Engineer: The target is OHCU decarboxylase from Streptomyces canus: MGSPSSSTTRSGACSSTSPPDTSRAEQDRALCQAYAACYHWLEAGTPAHHGRGEYTIAQTAPAMGRPQVAAHHAPRYAELIAEHPDDFTDWDRAFATEVRARTAAATGTPDARELKARAQRLADRLADPHAREVVQDRLDRGPWFTREGQPDATGPTE

The starting minibinder is: MSEEYLKIAKKLIDKIYDKALEKAQKDPSPANISQLGNISIVRATFLSADEDPPDLDPSDPESVAKYIEKQQVKFFPDSGYLTLEEILEYIK

Predicted starting complex, target first:
Amino acid sequence: MGSPSSSTTRSGACSSTSPPDTSRAEQDRALCQAYAACYHWLEAGTPAHHGRGEYTIAQTAPAMGRPQVAAHHAPRYAELIAEHPDDFTDWDRAFATEVRARTAAATGTPDARELKARAQRLADRLADPHAREVVQDRLDRGPWFTREGQPDATGPTE
Amino acid sequence: MSEEYLKIAKKLIDKIYDKALEKAQKDPSPANISQLGNISIVRATFLSADEDPPDLDPSDPESVAKYIEKQQVKFFPDSGYLTLEEILEYIK
Repeated sequence: MGSPSSSTTRSGACSSTSPPDTSRAEQDRALCQAYAACYHWLEAGTPAHHGRGEYTIAQTAPAMGRPQVAAHHAPRYAELIAEHPDDFTDWDRAFATEVRARTAAATGTPDARELKARAQRLADRLADPHAREVVQDRLDRGPWFTREGQPDATGPTE
Repeated sequence: MSEEYLKIAKKLIDKIYDKALEKAQKDPSPANISQLGNISIVRATFLSADEDPPDLDPSDPESVAKYIEKQQVKFFPDSGYLTLEEILEYIK
């Protein structure tokens, strides 16, 4: 990991690897903590709680340099919504799409921009203004496509 | 420097998470598990941010507590949302 000199937020062509200022032990601890929250949801929670456990893992894993872990968990939130639609709200649907978009961006898959645009449309259609504000705040938070390694779907611009 | 300030804020957020986890381990009620889930999402949000929050003063525990309180996501009415008072108690 040692980049030359200050090792500040370099970040360039960030693949889906870890943030540079977090030790391996801290990364492991953060991921274990996310799984512990998910475990407790499974013990006592509703399908909505289970979906939020999946969301928590999928948000934590890319930040800890493990975006492939997020690839396993982000779709599970959408699956739970499909299996138990009456237990979820429209902003759960927006969050599920937002975290899938984040996972796609972190793993460099080509549908990340479309998924983010879909999450934005879902947020715009939320009837509750407070719900719109909360989901919009998530969409406004990076990281998204500011790194050079993020595909733009087509090579160089025309 | 913002990295030093964010390290201090992270330490306080980790302390709040550890308290929520301890509470859920001792009493795994839906309320305690919901509080843990909310703080887990706040922590993941903070760890994944690519810019410093502009109005966070990491040297001021009240500023950190207000930031954490505002970042919680309340997915349903009985979510374990931690109030500002509860967060301040956790970071003492």

Analyst: Every structure and every effect on binding here is computed, not measured.

Engineer: The first step is L36R+D50I+Y67E+F76K. How does it fare?

Analyst: It ranks lower than the start, which stays the current lead. The binder's Leu36, in helix 2, packs against target Ala37, while its loop residues Asp50 and Phe76 rest on target Gly142/Pro143 and Ala48/Arg52. Tyr67 in helix 3 only grazes target Arg141. The variant has no reliable placement, though a lysine beside Arg52 could be repelled.

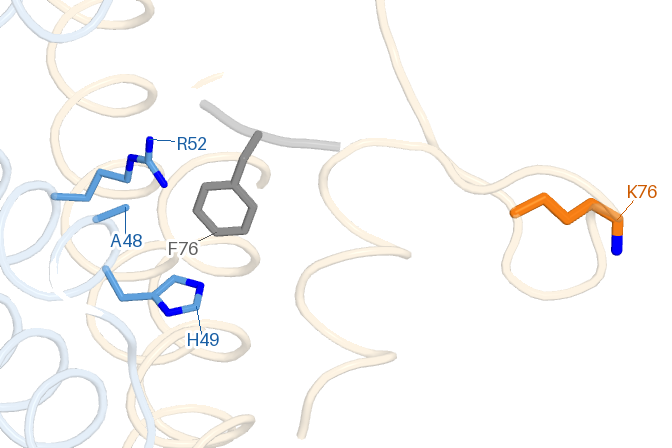
F76K is overlaid on the earlier pose near target Ala48, His49 and Arg52, with the old side chain gray, the new one orange and target residues blue. These views use one predicted model apiece and draw its polar contacts as dashes; the text follows the consensus of the predictions, so the two can differ.

Engineer: What about I33E+L36R+L47F?

Analyst: This comes out behind in the prediction, with no dependable pose. All three sit in binder helix 2, where Ile33 lies against target His40 and Trp41, and Leu47 against target Met64. Putting charges into nonpolar contacts may be costly, but no mutation is isolated.

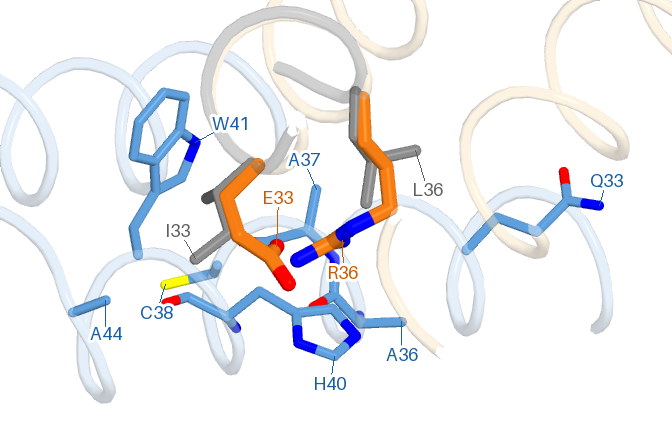
I33E and L36R are overlaid on the earlier pose near target Ala37, His40 and Trp41.

Engineer: And L6R+G37T+F75Q?

Analyst: The modelled interaction gets stronger, making this the current lead. In helix 2, binder Gly37 hardly reaches target Trp41 and Thr56; threonine packs against both and hydrogen-bonds to Trp41. In helix 3, Gln75 gives up the phenylalanine's packing on target Arg52 and Phe95, and binder Val73 also leaves Phe95 as the pose moves. Position 6 in helix 1 has no lasting contact either way. Thr37 plausibly helps by filling a gap, but the three mutations share the result.

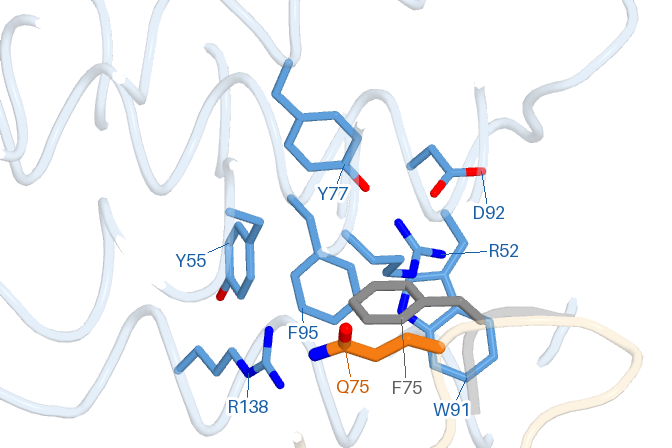
F75Q is shown with target Arg52, Phe95 and Arg138.

Engineer: What does I33M do alone?

Analyst: It is predicted to destabilize the complex greatly. The branched isoleucine fits against target His40 and Trp41, whereas the methionine variant cannot be placed with confidence. A more flexible side chain may suit those rings less well in this design.

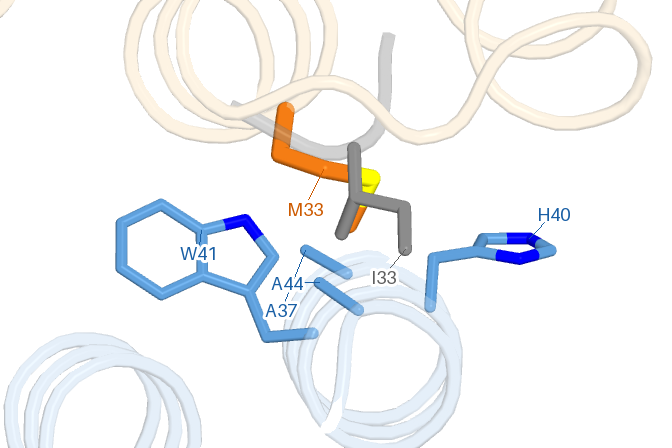
I33M is shown with target Ala37, His40, Trp41 and Ala44.

Engineer: How about P28Y+L47T+K74R?

Analyst: That ranks far lower. The binder's loop residue Pro28 and helix 3 residue Lys74 only brush target His40 and Trp91. Its Leu47 packs on target Met64, with a backbone hydrogen bond to target Thr22. The shorter threonine might lose that packing, but the new pose is too uncertain to tell.

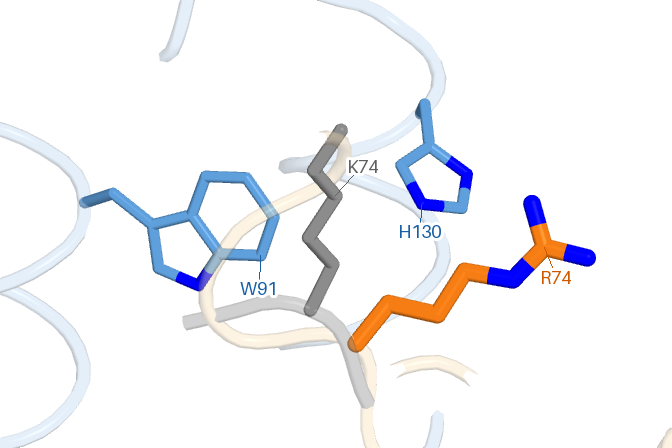
K74R is overlaid on the earlier pose near target Trp91 and His130.

Engineer: Next is L36N+L47M+Q75R+F76Y.

Analyst: The modelled interaction gets much weaker, and no trustworthy pose emerges. The mutations alter binder Leu47's contact with target Met64, Phe76's with target Arg52, and Leu36's light touch on target Ala37 and His40. Q75R also puts a positive charge near target Arg138, one possible cause among several.

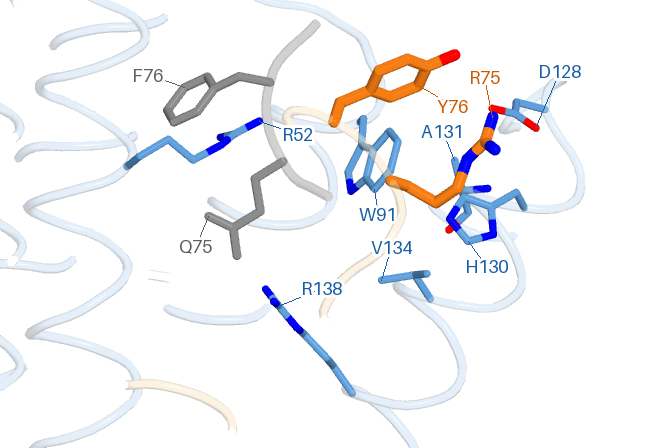
F76Y and Q75R are overlaid on the earlier pose near target Arg52, Trp91 and Arg138.

Engineer: What happens with K10T+I33M+S40I+S48V?

Analyst: It ranks about level, so the current lead stays. In helix 2, Ile40 packs on target Gln33, Ala34 and Thr56, and Val48 on target Ala63, where the serines made only slight contact. Binder Asp14 gains a salt bridge to target Arg29. Against that, K10T in helix 1 removes the salt bridge to target Glu26, and binder Ser34 and Thr37 lose target Trp41. Gains and losses may cancel. Met33 keeps the packing on target His40 and Trp41 here, so its effect seems to depend on context.

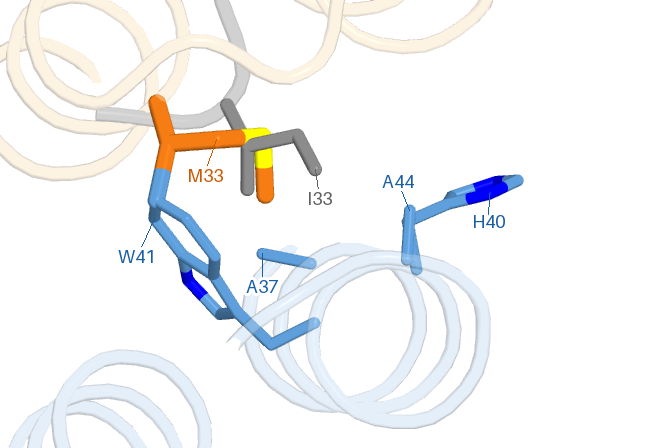
I33M is shown beside target His40 and Trp41.

Engineer: And T37F+I41E+V73A+Q75V?

Analyst: The prediction puts it far behind, without a credible pose. Binder Val73 and Gln75 have only marginal contacts, but Thr37 and Ile41 both pack on target Thr56. Phenylalanine cannot make Thr37's hydrogen bond to target Trp41, and glutamate at 41 might bury a charge. Either could contribute.

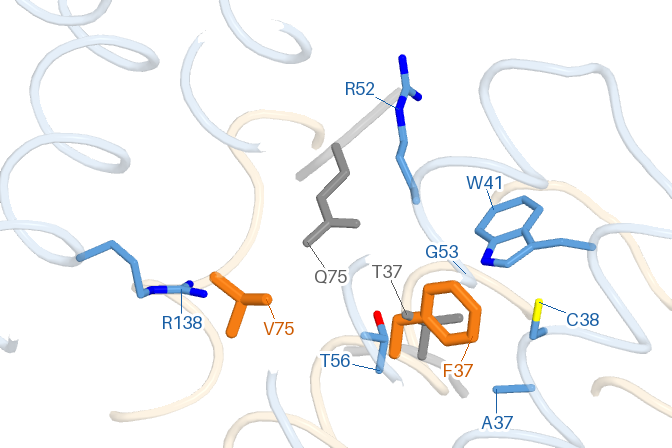
T37F and Q75V are shown with target Trp41, Thr56 and Arg138.

Engineer: What about Y17L+Q25L+I33L+V73W?

Analyst: It ranks much lower. In helix 1, binder Tyr17 lies against target Gln33 and Gln25 skims target His40. The mutations remove that aromatic ring, reshape the side chain facing target Trp41, and add bulk near target Val134. With the pose unresolved, the cause stays open.

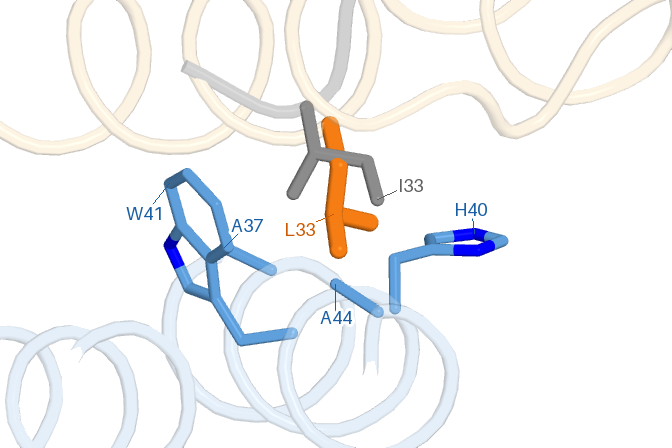
I33L is overlaid on the earlier pose near target His40 and Trp41.

Engineer: What does A24V do?

Analyst: It is predicted to stabilize the complex greatly and becomes the current lead. Binder Ala24, in helix 1, scarcely reaches target His40, while valine packs against it, probably closing a gap. The pose also shifts: binder Arg43 meets target Arg29, and the backbone of binder Pro77 hydrogen-bonds to target His130, while Pro30 and Thr37 lose packing on target His49 and Trp41. The mutation earns the credit, though part of its effect may come through that shift.

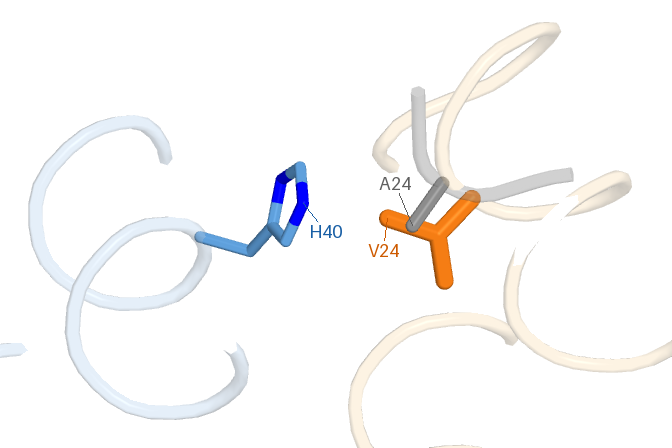
A24V is shown with target His40.

Engineer: And A49V?

Analyst: The modelled interaction is essentially unchanged, and the mutation is not kept. Neither side chain at this binder loop position stays in contact with the target, so the extra bulk likely has nothing to pack against.

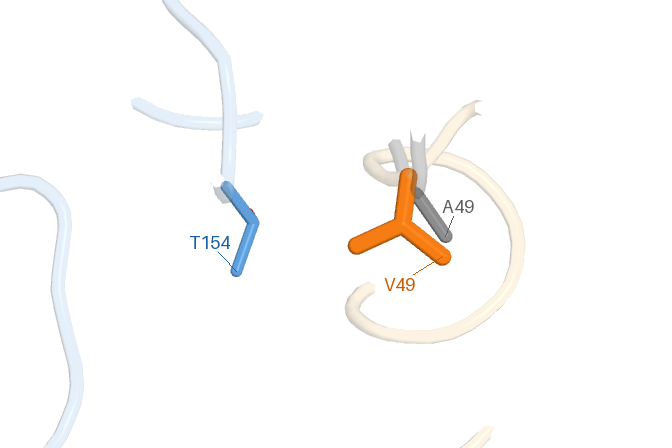
A49V is shown with target Thr154.

Engineer: How does L36H+L47H+S48H+P77W fare?

Analyst: It comes out far behind in the prediction, with no reliable placement. Binder Leu36 is near target His40, Leu47 and Ser48 are near target Thr22, and the loop residue Pro77 packs on target Trp91 and Ala131. The histidines may crowd the face of helix 2, and tryptophan may not fit the proline's place.

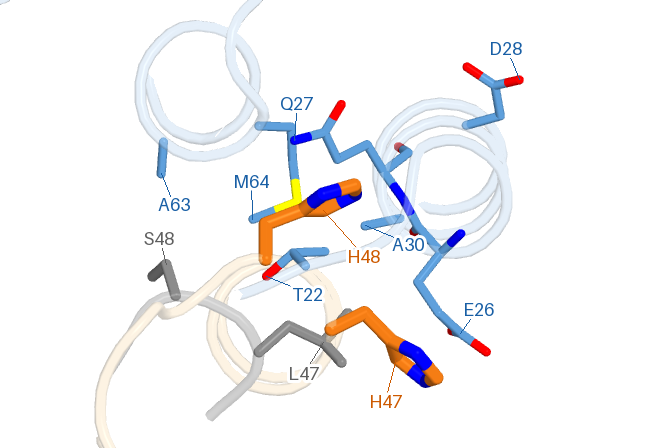
S48H and L47H are overlaid on the earlier pose near target Thr22, Ala63 and Met64.

Engineer: What about L36F alone?

Analyst: That ranks far lower. Binder Leu36 only grazes target His40, whereas phenylalanine packs on target Ala36 and Ala37. But the pose moves, and binder Arg43 and Lys74 lose their packing on target Arg29 and Val134. The ring may lever the binder out of position, so more local contact need not help.

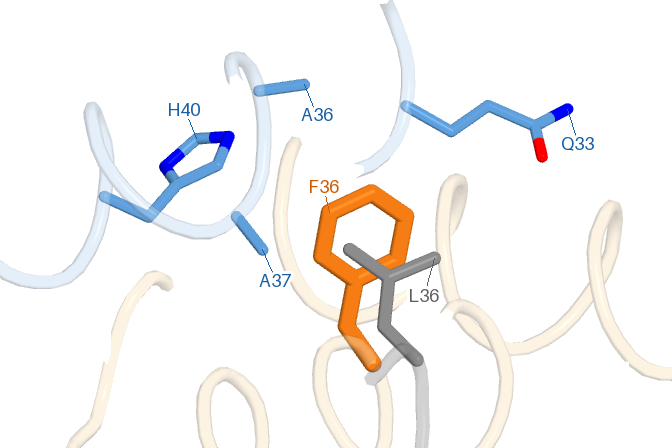
L36F is shown with target Gln33, Ala36, Ala37 and His40.

Engineer: And I33L+Q72M+Q75E?

Analyst: The modelled interaction becomes much weaker. Binder Leu33 still packs on target His40 and Trp41, and position 72 in helix 3 stays out of contact. Glu75 trades a hydrogen bond to target Gln59 for a salt bridge to target Arg138. In the shifted pose, binder Asp14 and Asp18 pair with target Arg29, while Lys74 loses its packing on target Val134 and Pro77 its bond to target His130. These contacts do not clearly explain so large a drop.

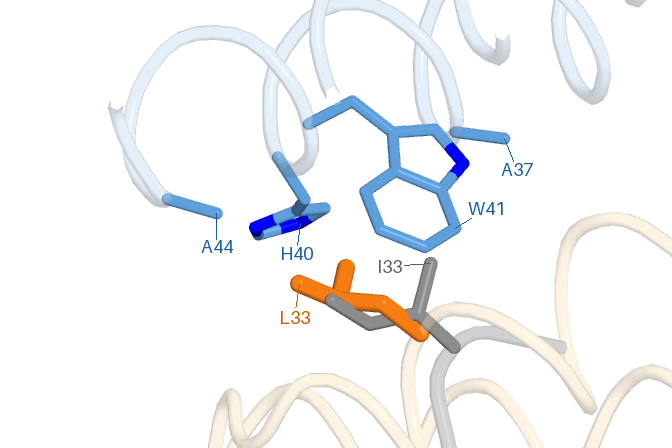
I33L is shown with target Ala37, His40, Trp41 and Ala44.

Engineer: What happens with K10H+D52E+Q71E+F76M?

Analyst: It comes out ahead in the prediction and becomes the current lead. In helix 3, Glu71 forms a salt bridge with target Arg141, which the glutamine hardly touched. Binder His10 keeps the packing on target Glu26 but loses the salt bridge. Met76 covers target Arg52, Tyr55 and Trp91 as phenylalanine did, and binder loop position 52 remains out of contact. As the pose adjusts, binder Asp14 engages target Arg29 and Gln33, while the contacts lost with L36F and Pro77's bond to target His130 go. The new charge pairs may help, but none is isolated.

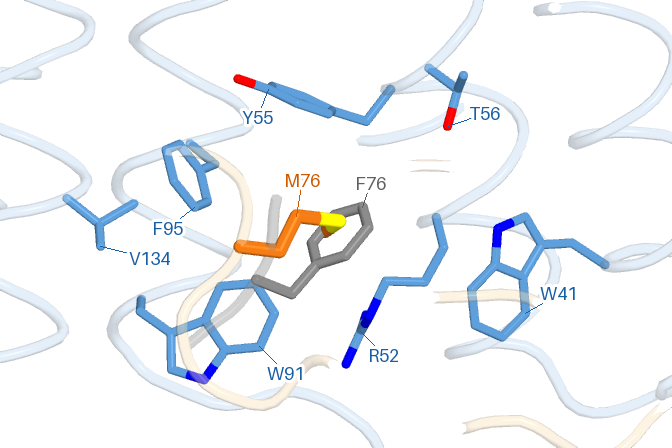
F76M is shown with target Arg52, Tyr55, Trp91 and Phe95.

Engineer: Which design is best overall?

Analyst: That last one, which ranks far higher than the start and has a confidently predicted interface. It carries L6R+K10H+A24V+G37T+D52E+Q71E+F75Q+F76M: MSEEYRKIAHKLIDKIYDKALEKVQKDPSPANISQLTNISIVRATFLSADEEPPDLDPSDPESVAKYIEKEQVKQMPDSGYLTLEEILEYIK

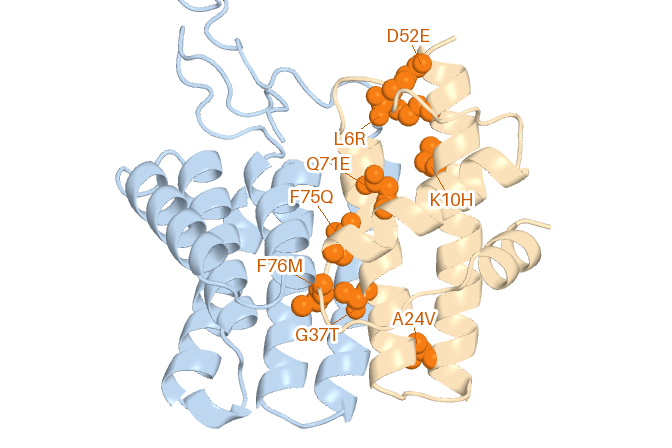
The final complex shows the target in pale blue and the binder in pale orange, with side chains that differ from the start as orange spheres.

Engineer: So what does this target want from a binder?

Analyst: The predictions favor compact, branched side chains around target His40 and Trp41: binder Val24, which has the clearest support, Ile33, and Thr37 with its hydrogen bond. Nonpolar packing continues from binder Ile41, Ala44 and Leu47 onto target Tyr55, Thr56, Thr60 and Met64, and from binder Met76 and Pro77 onto target Trp91. Binder Tyr17 lies against target Gln33.

Around that core, the best model pairs opposite charges. Binder Asp14 and Asp18 meet target Arg29, Glu71 meets target Arg141, and Asp78 meets target Arg52, while binder Arg6 and Arg43 meet target Asp21 and Glu26. Extra salt bridges alone do not ensure a higher rank, however.

The predictions disfavor phenylalanine at binder position 36 and methionine at 33 as a lone mutation. Charges at binder positions 33, 36 and 41 also look risky, although they appear only in combinations.